A binder for this site has to satisfy two kinds of chemistry at once. Acidic loop residues, which are costly to shield from water without a polar partner, lie beside nonpolar side chains that favor burial. The target is a GAF domain-containing protein from Roseobacteraceae, and the binder is a nanobody, numbered sequentially along its chain. All structures and binding outcomes here come from a prediction model and are not measurements.

Target sequence: MTDTTQVLAKFTNSLSAATSEEGAFDALCTLIKATVGAKLFTIMSSDTDVMVSRRAYTDDAVNYPTSGEKPIKLDRWFDQVLTRQEAFVSNTLADIDTVFPDAELIGKLGCGSVVNLPLIVGGKVIATMNILHEEGYYTPERVALIHDKLRLPAMATCAVAMLLRD

Starting nanobody: QVQLVETGGGLVQPGGSLKLSCAASGSSVTDYVMGWYRQAPGKQRELVATMSPDGRTYSEDSVKGRFTISRDNAKNTVYLQMNSLKPEDTAVYYCNAVDPLRGFEEYWGQGTQVTVSS

The predicted pose of the binder on its target:
């Protein structure tokens, strides 16, 4: 007997106990995998005051390691996700290839669908939650679950991570 | 809307120094994320350094320790101090302003040529 309420309660307890940025994102990663599902989960932290970002969290350090700060590219994806604060959703590897330079690696990992969810604190996108799965996985129903049930936990995690960040 | 004019480029020998200036008009440099970019022939434009409205800075790893972004608010001017110059620093250098309150709209100067050659 497992439902979203029980998984959210576990997440809340894990987030409350976190003492580091990594620990906070571990709690969120566990929640996402137990609900909507993801084969790959990363967090990109963005600082638009100096126009840099970094991969702050990953569940696949071999293929997508955490990183130091890298320049932000002001492209169509940035405009959609950071400026207009709209989630990006793609369900084919071909469409991913038109946006992301790493589509070949994505395909090798068995992925072909993506959701990039902007995490907004204080009216600013301060991070994106990036989840990937097989082609066609992020159906309208799964996207609705993300928006209806998972966006608030993700925003809360981001705020906690900011407070715990060195 | 801000207008940006770069000056200070030129020919310099390896190991030398240059200071680039970006004079802004129409708006205060403190309202923008100010930046220096460069583009070498046949290469993509790349970020060199940025400064936030409140004065925090970032520099690309390849120039860290050699290049310093700064500003003079009274002159409404942003600078790039370039030390220990190398041939690979040869490029057109562009000043950039990004307006975080107006959809990250970008404003660019015309560029100034820096050539590092013996």
């Amino acid at each position: 007997m497992t439902d979203t309420t029980q998984v959210l309660a576990k997440f809340t307890n894990s987030l409350s106990a976190a003492t580091s940025e990594e620990g906070a994102f571990d709690a969120l990663c566990t929640l996402i995998k137990a609900t909507v599902g993801a084969k790959l989960f990363t967090i990109m932290s963005s600082d638009t005051d100096v126009m840099v970002s970094r991969r702050a969290y990953t569940d696949d350090a071999v293929n997508y390691p955490t990183s130091g700060e890298k320049p932000i590219k002001l492209d169509r994806w940035f405009d959609q996700v950071l400026t207009r604060q709209e989630a990006f959703v793609s369900n084919t590897l071909a469409d991913i290839d038109t946006v992301f330079p790493d589509a070949e690696l994505i395909g090798k990992l068995g992925c072909g669908s993506v959701v990039n969810l902007p995490l907004i604190v204080g009216g600013k996108v301060i991070a994106t939650m990036n989840i990937l799965h097989e082609e066609g996985y992020y159906t309208p129903e799964r996207v609705a679950l993300i928006h209806d049930k998972l966006r608030l936990p993700a925003m809360a995690t981001c705020a906690v991570a900011m407070l715990l960040r060195d | 809307q801000v207008q940006l004019v770069e000056t200070g480029g030129g020919l310099v020998q390896p190991g030398g120094s240059l200071k680039l200036s970006c004079a802004a008009s129409g708006s205060s440099v403190t309202d923008y994320v100010m930046g220096w970019y460069r583009q070498a022939p046949g290469k993509q434009r790349e970020l060199v350094a940025t400064m936030s409205p409140d004065g925090r800075t970032y520099s690309e790893d390849s120039v860290k320790g050699r290049f310093t972004i700064s500003r003079d608010n009274a002159k409404n001017t942003v600078y790039l101090q370039m030390n220990s110059l190398k041939p690979e620093d040869t490029a057109v250098y562009y000043c950039n302003a990004v307006d975080p309150l107006r959809g990250f709209e970008e404003y660019w100067g015309q560029g100034t040529q820096v050539t590092v050659s013996s």

In the starting model, the binder's CDR1 and CDR2 meet the target loop around Asp49 and Val50, while CDR3 reaches target Leu74, Phe78 and Thr83. Each variant is compared with the template, the best design so far.

V33L+S52Y gives a large predicted loss. Binder Val33 in CDR1 and Ser52 in CDR2 both lie against target Asp49, and Val33 also meets target Val50. With both enlarged, no reliable complex emerges, perhaps because the loop is crowded.

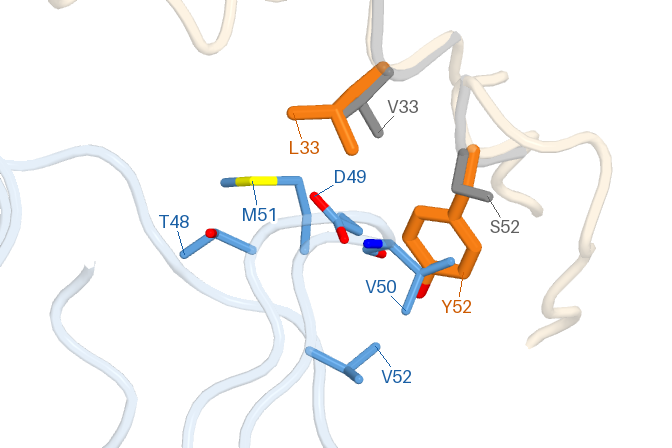
V33L+S52Y overlaid on the template pose near target Asp49 and Val50, with old side chains gray, new ones orange and target residues blue. The close-ups each come from a single predicted structure, whose polar contacts are dashed; some don't hold up in repeat predictions, and the text doesn't count them.

E106L is expected to hurt badly. Glu106 in CDR3 rests on target Leu74, so leucine looks a natural match, yet the variant finds no dependable pose. The original contact does not explain why.

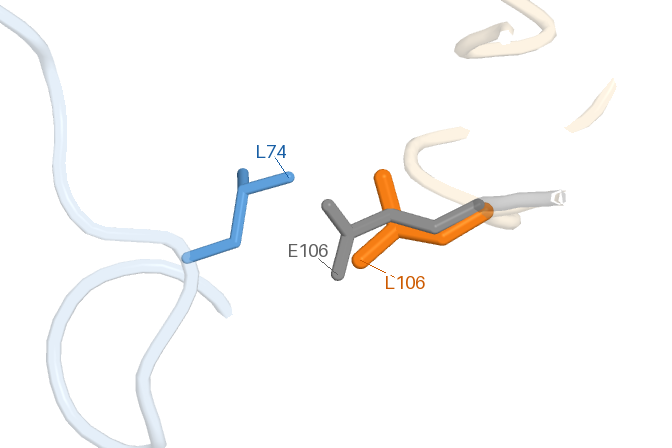
E106L overlaid on the template pose beside target Leu74.

With Y58R+F104L, predicted binding is greatly reduced. Tyr58 in CDR2 covers target Val50 and Val52, and Phe104 in CDR3 covers target Thr48, Phe78 and Thr83. Both rings are removed and the placement becomes uncertain, leaving their separate effects unknown.

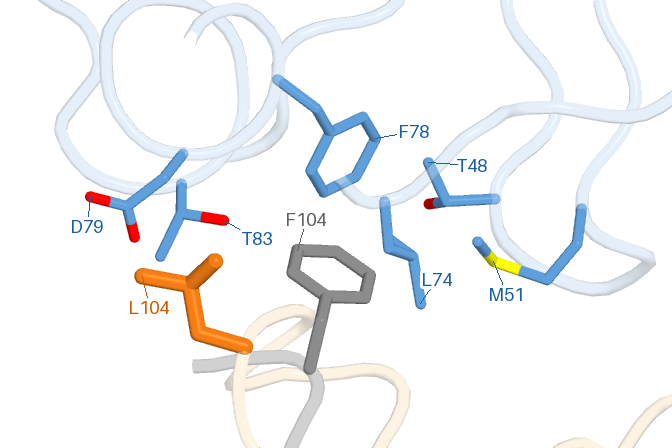
F104L overlaid on the template pose near target Thr48, Phe78 and Thr83.

P100N yields a predicted gain and becomes the template. Pro100 in CDR3 has no lasting contact, whereas asparagine hydrogen-bonds to target Asp49 and the backbone of target Thr48. Unlike proline, it has donors to offer this oxygen-rich loop, which probably explains the gain. Binder Phe104 also picks up target Met51.

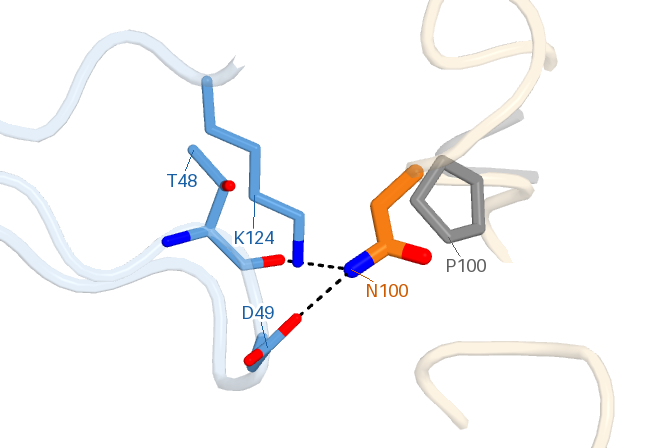
P100N with target Thr48, Asp49 and Lys124.

S52V is expected to be a much weaker binder. Serine lies against target Asp49, and with valine the complex cannot be placed reliably. A branched, nonpolar group is plausibly a poor neighbor for that carboxylate.

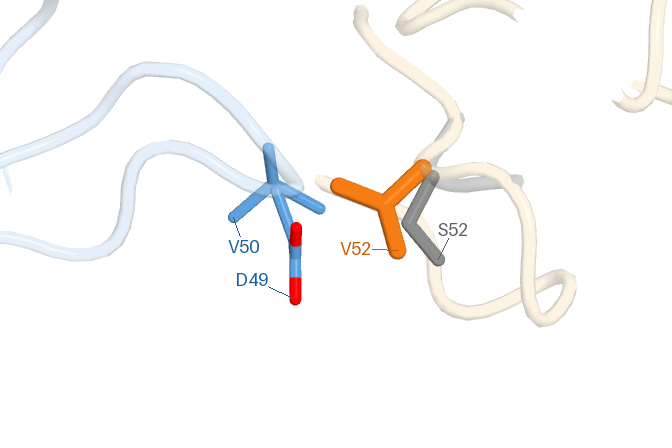
S52V overlaid on the template pose near target Asp49 and Val50.

T50A+N100P brings a large predicted loss. Proline forfeits the new hydrogen bonds, and alanine removes the hydroxyl with which CDR2 Thr50 bonds to the backbone of target Val50. No convincing pose remains. Since this variant differs from the starting design only by T50A, the threonine appears important in its own right.

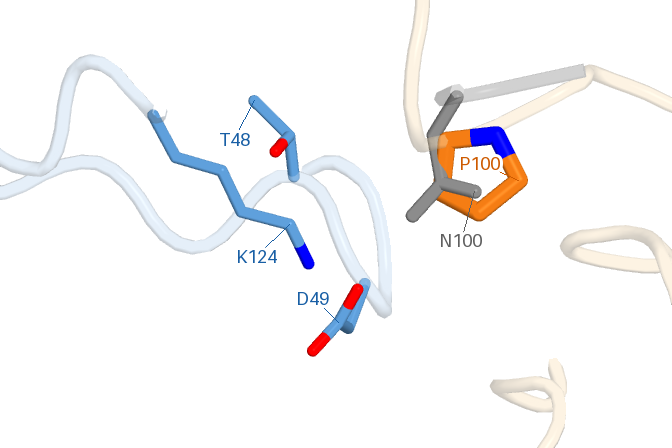
N100P overlaid on the template pose near target Thr48, Asp49 and Lys124.

Predicted binding is improved by N100Q+E106L, and both substitutions enter the template. Gln100 keeps the bond to target Asp49 and reaches target Lys124, but loses the Thr48 backbone bond. Leu106 only grazes target Phe78. Binder Tyr37 and Trp108, both framework residues, now pack against target Leu74, and binder Tyr58 adds target Pro71, while contacts with target Met51 fade and binder Val33 leaves target Val50. E106L alone was unfavorable in the starting design, so its effect seems to depend on context.

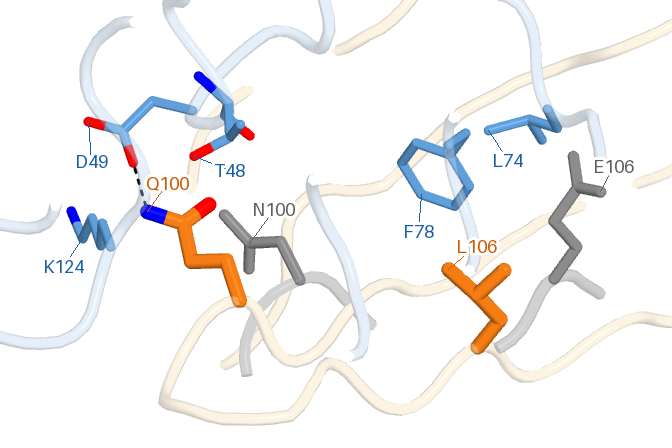
N100Q+E106L with target Thr48, Asp49, Leu74, Phe78 and Lys124.

G103V reduces predicted binding sharply. Gly103 in CDR3 just brushes target Thr83. Valine packs against target Asp79 and Thr83, but binder Phe104 loses target Thr48. The loop may need glycine's flexibility or small size to seat its neighbor.

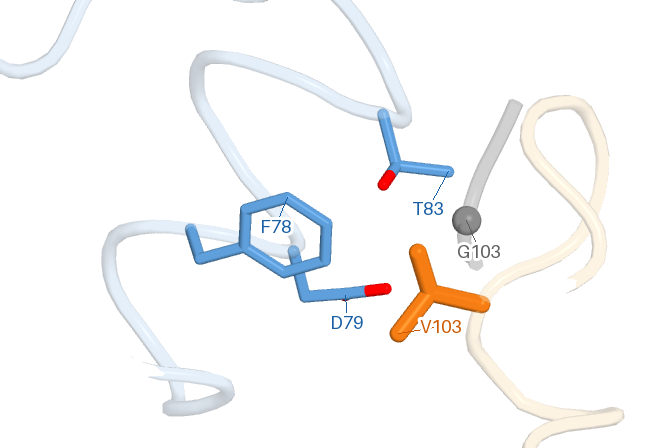
G103V near target Phe78, Asp79 and Thr83, with the template overlaid on the new pose.

For Y58K+G103Y, the result is a large predicted loss. Lys58 retains target Val50 and Val52 and forms a salt bridge with target Glu69, but gives up target Pro71. Tyr103 packs on target Thr83. These additions apparently cannot repay the loss of the ring at 58, the glycine at 103, or both.

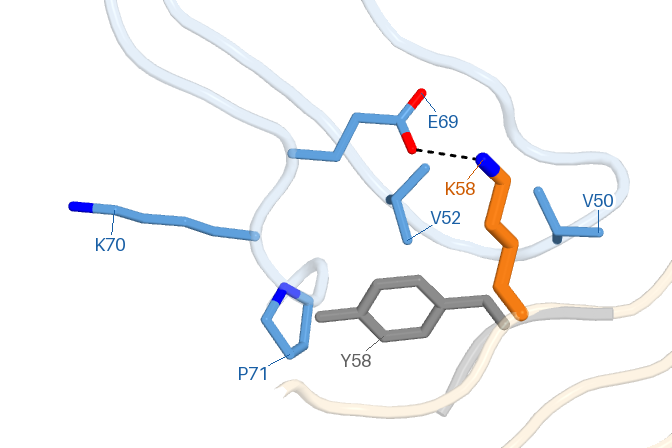
Y58K with target Val50, Val52, Glu69 and Pro71.

T50M+R56S is expected to weaken binding greatly. It removes the backbone bond made by binder Thr50 and the salt bridges from CDR2 Arg56 to target Asp47 and Asp49. The nanobody adopts a different pose, with Met50 on target Leu74 and Phe78 and Ser56 scarcely reaching Leu74. The lost polar contacts likely helped fix its orientation.

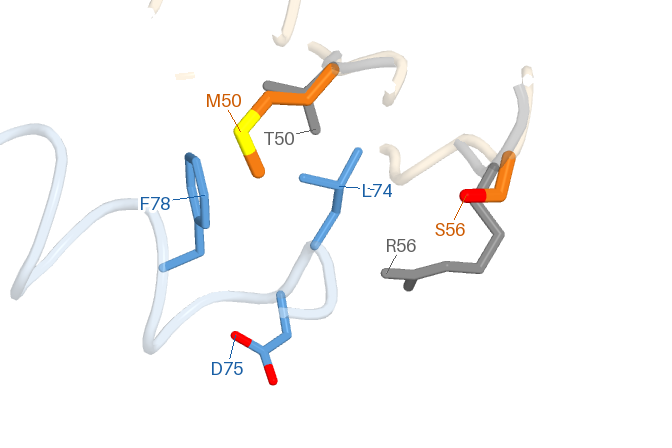
T50M+R56S near target Leu74, Asp75 and Phe78, with the template overlaid on the new pose.

Q100N+F104L is expected to help, and the pair is carried forward. Asn100 regains the target Thr48 backbone while keeping Asp49 and Lys124. Leu104 retains target Thr48 and Phe78 and exchanges Thr83 for the more hydrophobic Leu82. Binder Leu106 now packs on target Leu74 and Phe78, and binder Val98 on target Met51, although binder Arg56 loses its bridge to Asp49. The extra hydrogen bond and the nonpolar packing may both contribute.

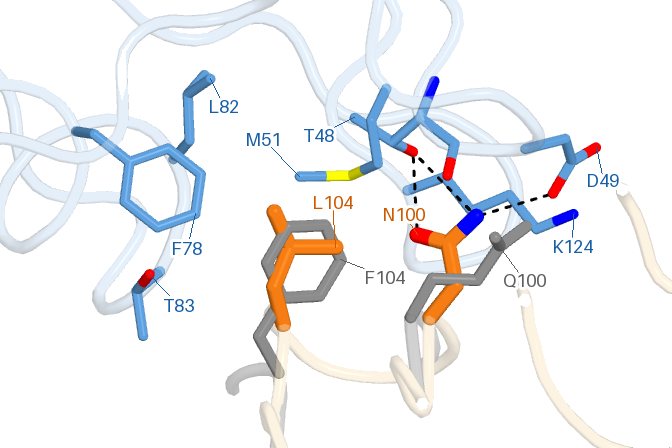
Q100N+F104L with target Thr48, Asp49, Phe78, Leu82 and Lys124.

Under T50V+Y58E, predicted binding falls steeply and no reliable pose is found. Valine mimics threonine's shape but cannot hydrogen-bond to the target Val50 backbone. Glutamate brings charge to the nonpolar patch of target Val50, Val52 and Pro71, near acidic Glu69. Either could be responsible.

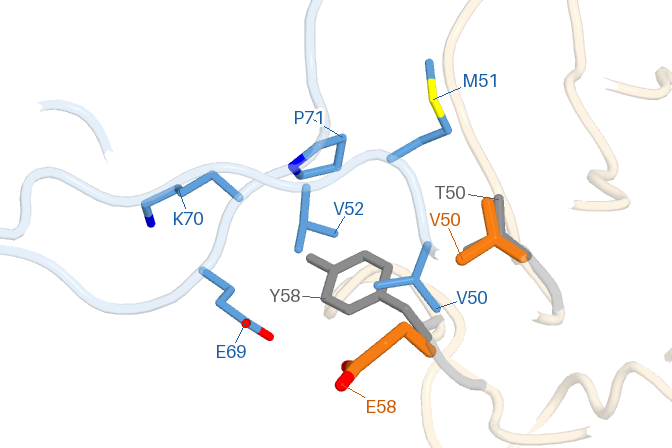
T50V+Y58E overlaid on the template pose near target Val50, Val52, Glu69 and Pro71.

V33L+Y58V is expected to be a far weaker binder. Leucine adds bulk beside target Asp49, and valine is probably too short to span the target patch that Tyr58 covers. The model no longer settles on a complex.

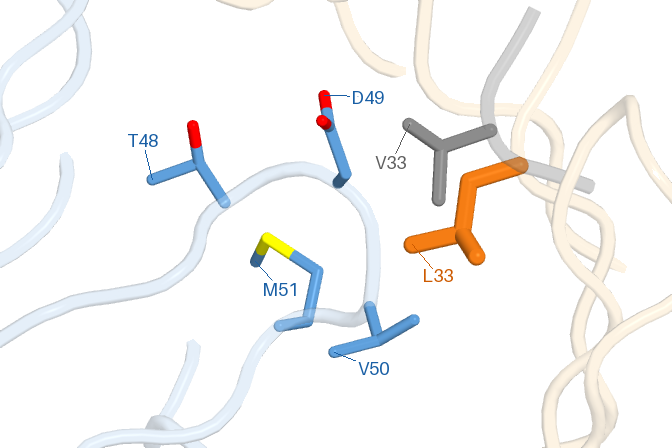
V33L with target Thr48, Asp49, Val50 and Met51.

V33Y produces a large predicted loss. Replacing the compact valine against target Asp49 is enough to leave the pose undefined. Together with the leucine variants, this suggests little room at position 33.

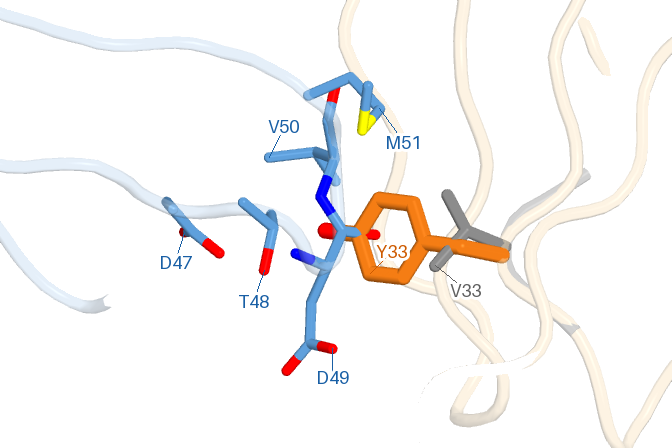
V33Y overlaid on the template pose near target Asp47, Asp49 and Val50.

With V98A+L101N, predicted binding is essentially unchanged, and the template stays. In CDR3, Ala98 loses target Met51, while Asn101 skims only Lys124 where leucine skimmed target Gly122, Gly123 and Lys124. Binder Tyr58 also loses target Val50, and binder Leu106 loses target Leu74. These contacts seem individually modest.

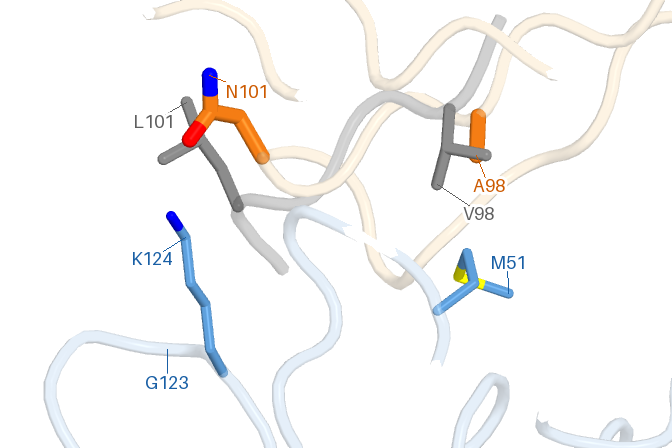
V98A+L101N with target Met51, Gly123 and Lys124.

T50K+G103L is expected to hurt severely. A long, charged lysine replaces the hydroxyl that bonds to the target Val50 backbone, and leucine adds bulk where glycine lightly touches target Leu82, Thr83, Gln85 and Gly123. No trustworthy pose results, and either change could account for that.

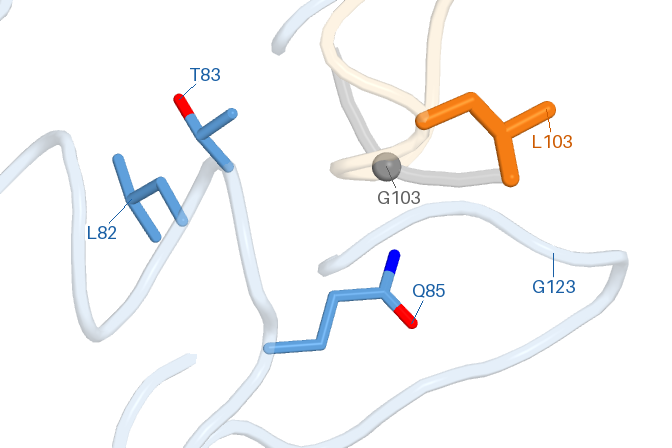
G103L overlaid on the template pose near target Leu82, Thr83, Gln85 and Gly123.

Y58H+L104N leaves predicted binding much reduced. His58 keeps target Val50 and Val52 but loses Pro71, which binder Glu60 now touches. Asn104 keeps target Thr48 and Phe78 and trades packing on Leu82 for a bond to its backbone. Smaller or more polar groups probably cover these nonpolar surfaces less well.

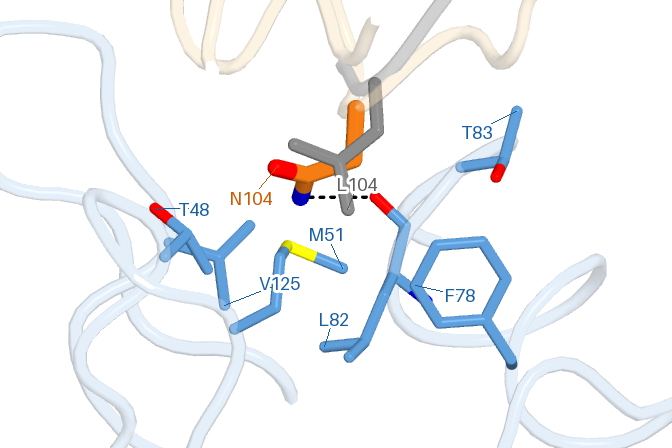
L104N with target Thr48, Phe78, Leu82 and Thr83.

The best design overall is the template reached with Q100N+F104L, which differs from the start by P100N+F104L+E106L. It has a confidently modelled interface and is expected to be a much stronger binder than the starting nanobody.

Final nanobody: QVQLVETGGGLVQPGGSLKLSCAASGSSVTDYVMGWYRQAPGKQRELVATMSPDGRTYSEDSVKGRFTISRDNAKNTVYLQMNSLKPEDTAVYYCNAVDNLRGLELYWGQGTQVTVSS

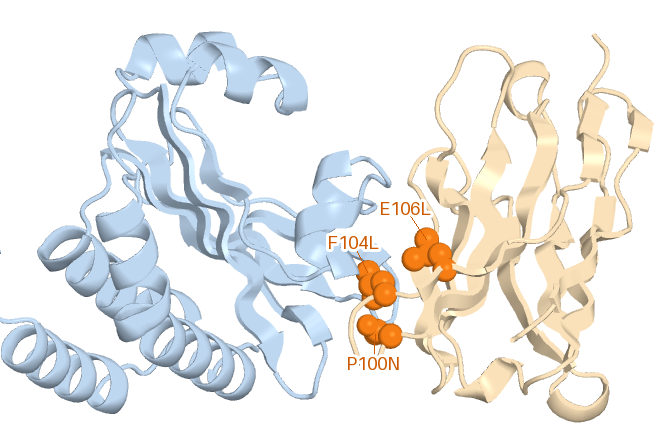
The final complex, with the target pale blue, the binder pale orange and the side chains that differ from the start as orange spheres.

The predictions favor compact, polar partners for the target segment from Asp47 to Val50. On the binder, that means Asn100 bonding to Asp49 and the Thr48 backbone, Thr50 bonding to the Val50 backbone, and Arg56 pairing with Asp47. Small side chains, binder Val33 and Ser52, suit the space beside Asp49.

The nonpolar surfaces favor hydrophobic cover. Binder Tyr58 spans target Val50, Val52 and Pro71, with framework Leu47 also on Pro71. Binder Leu104 and Leu106, helped by Tyr37 and Trp108, cover target Leu74, Phe78 and Leu82, though each leucine improves the prediction only alongside a substitution at 100. Binder positions 98 and 101 appear more tolerant.

The predictions argue against enlarging binder positions 33, 52 or 103 and against removing the hydroxyl at 50. They also disfavor replacing Tyr58 or making 104 polar, although those changes occur only in combination. A new salt bridge or an extra contact is no assurance of a predicted gain when it displaces packing already in place.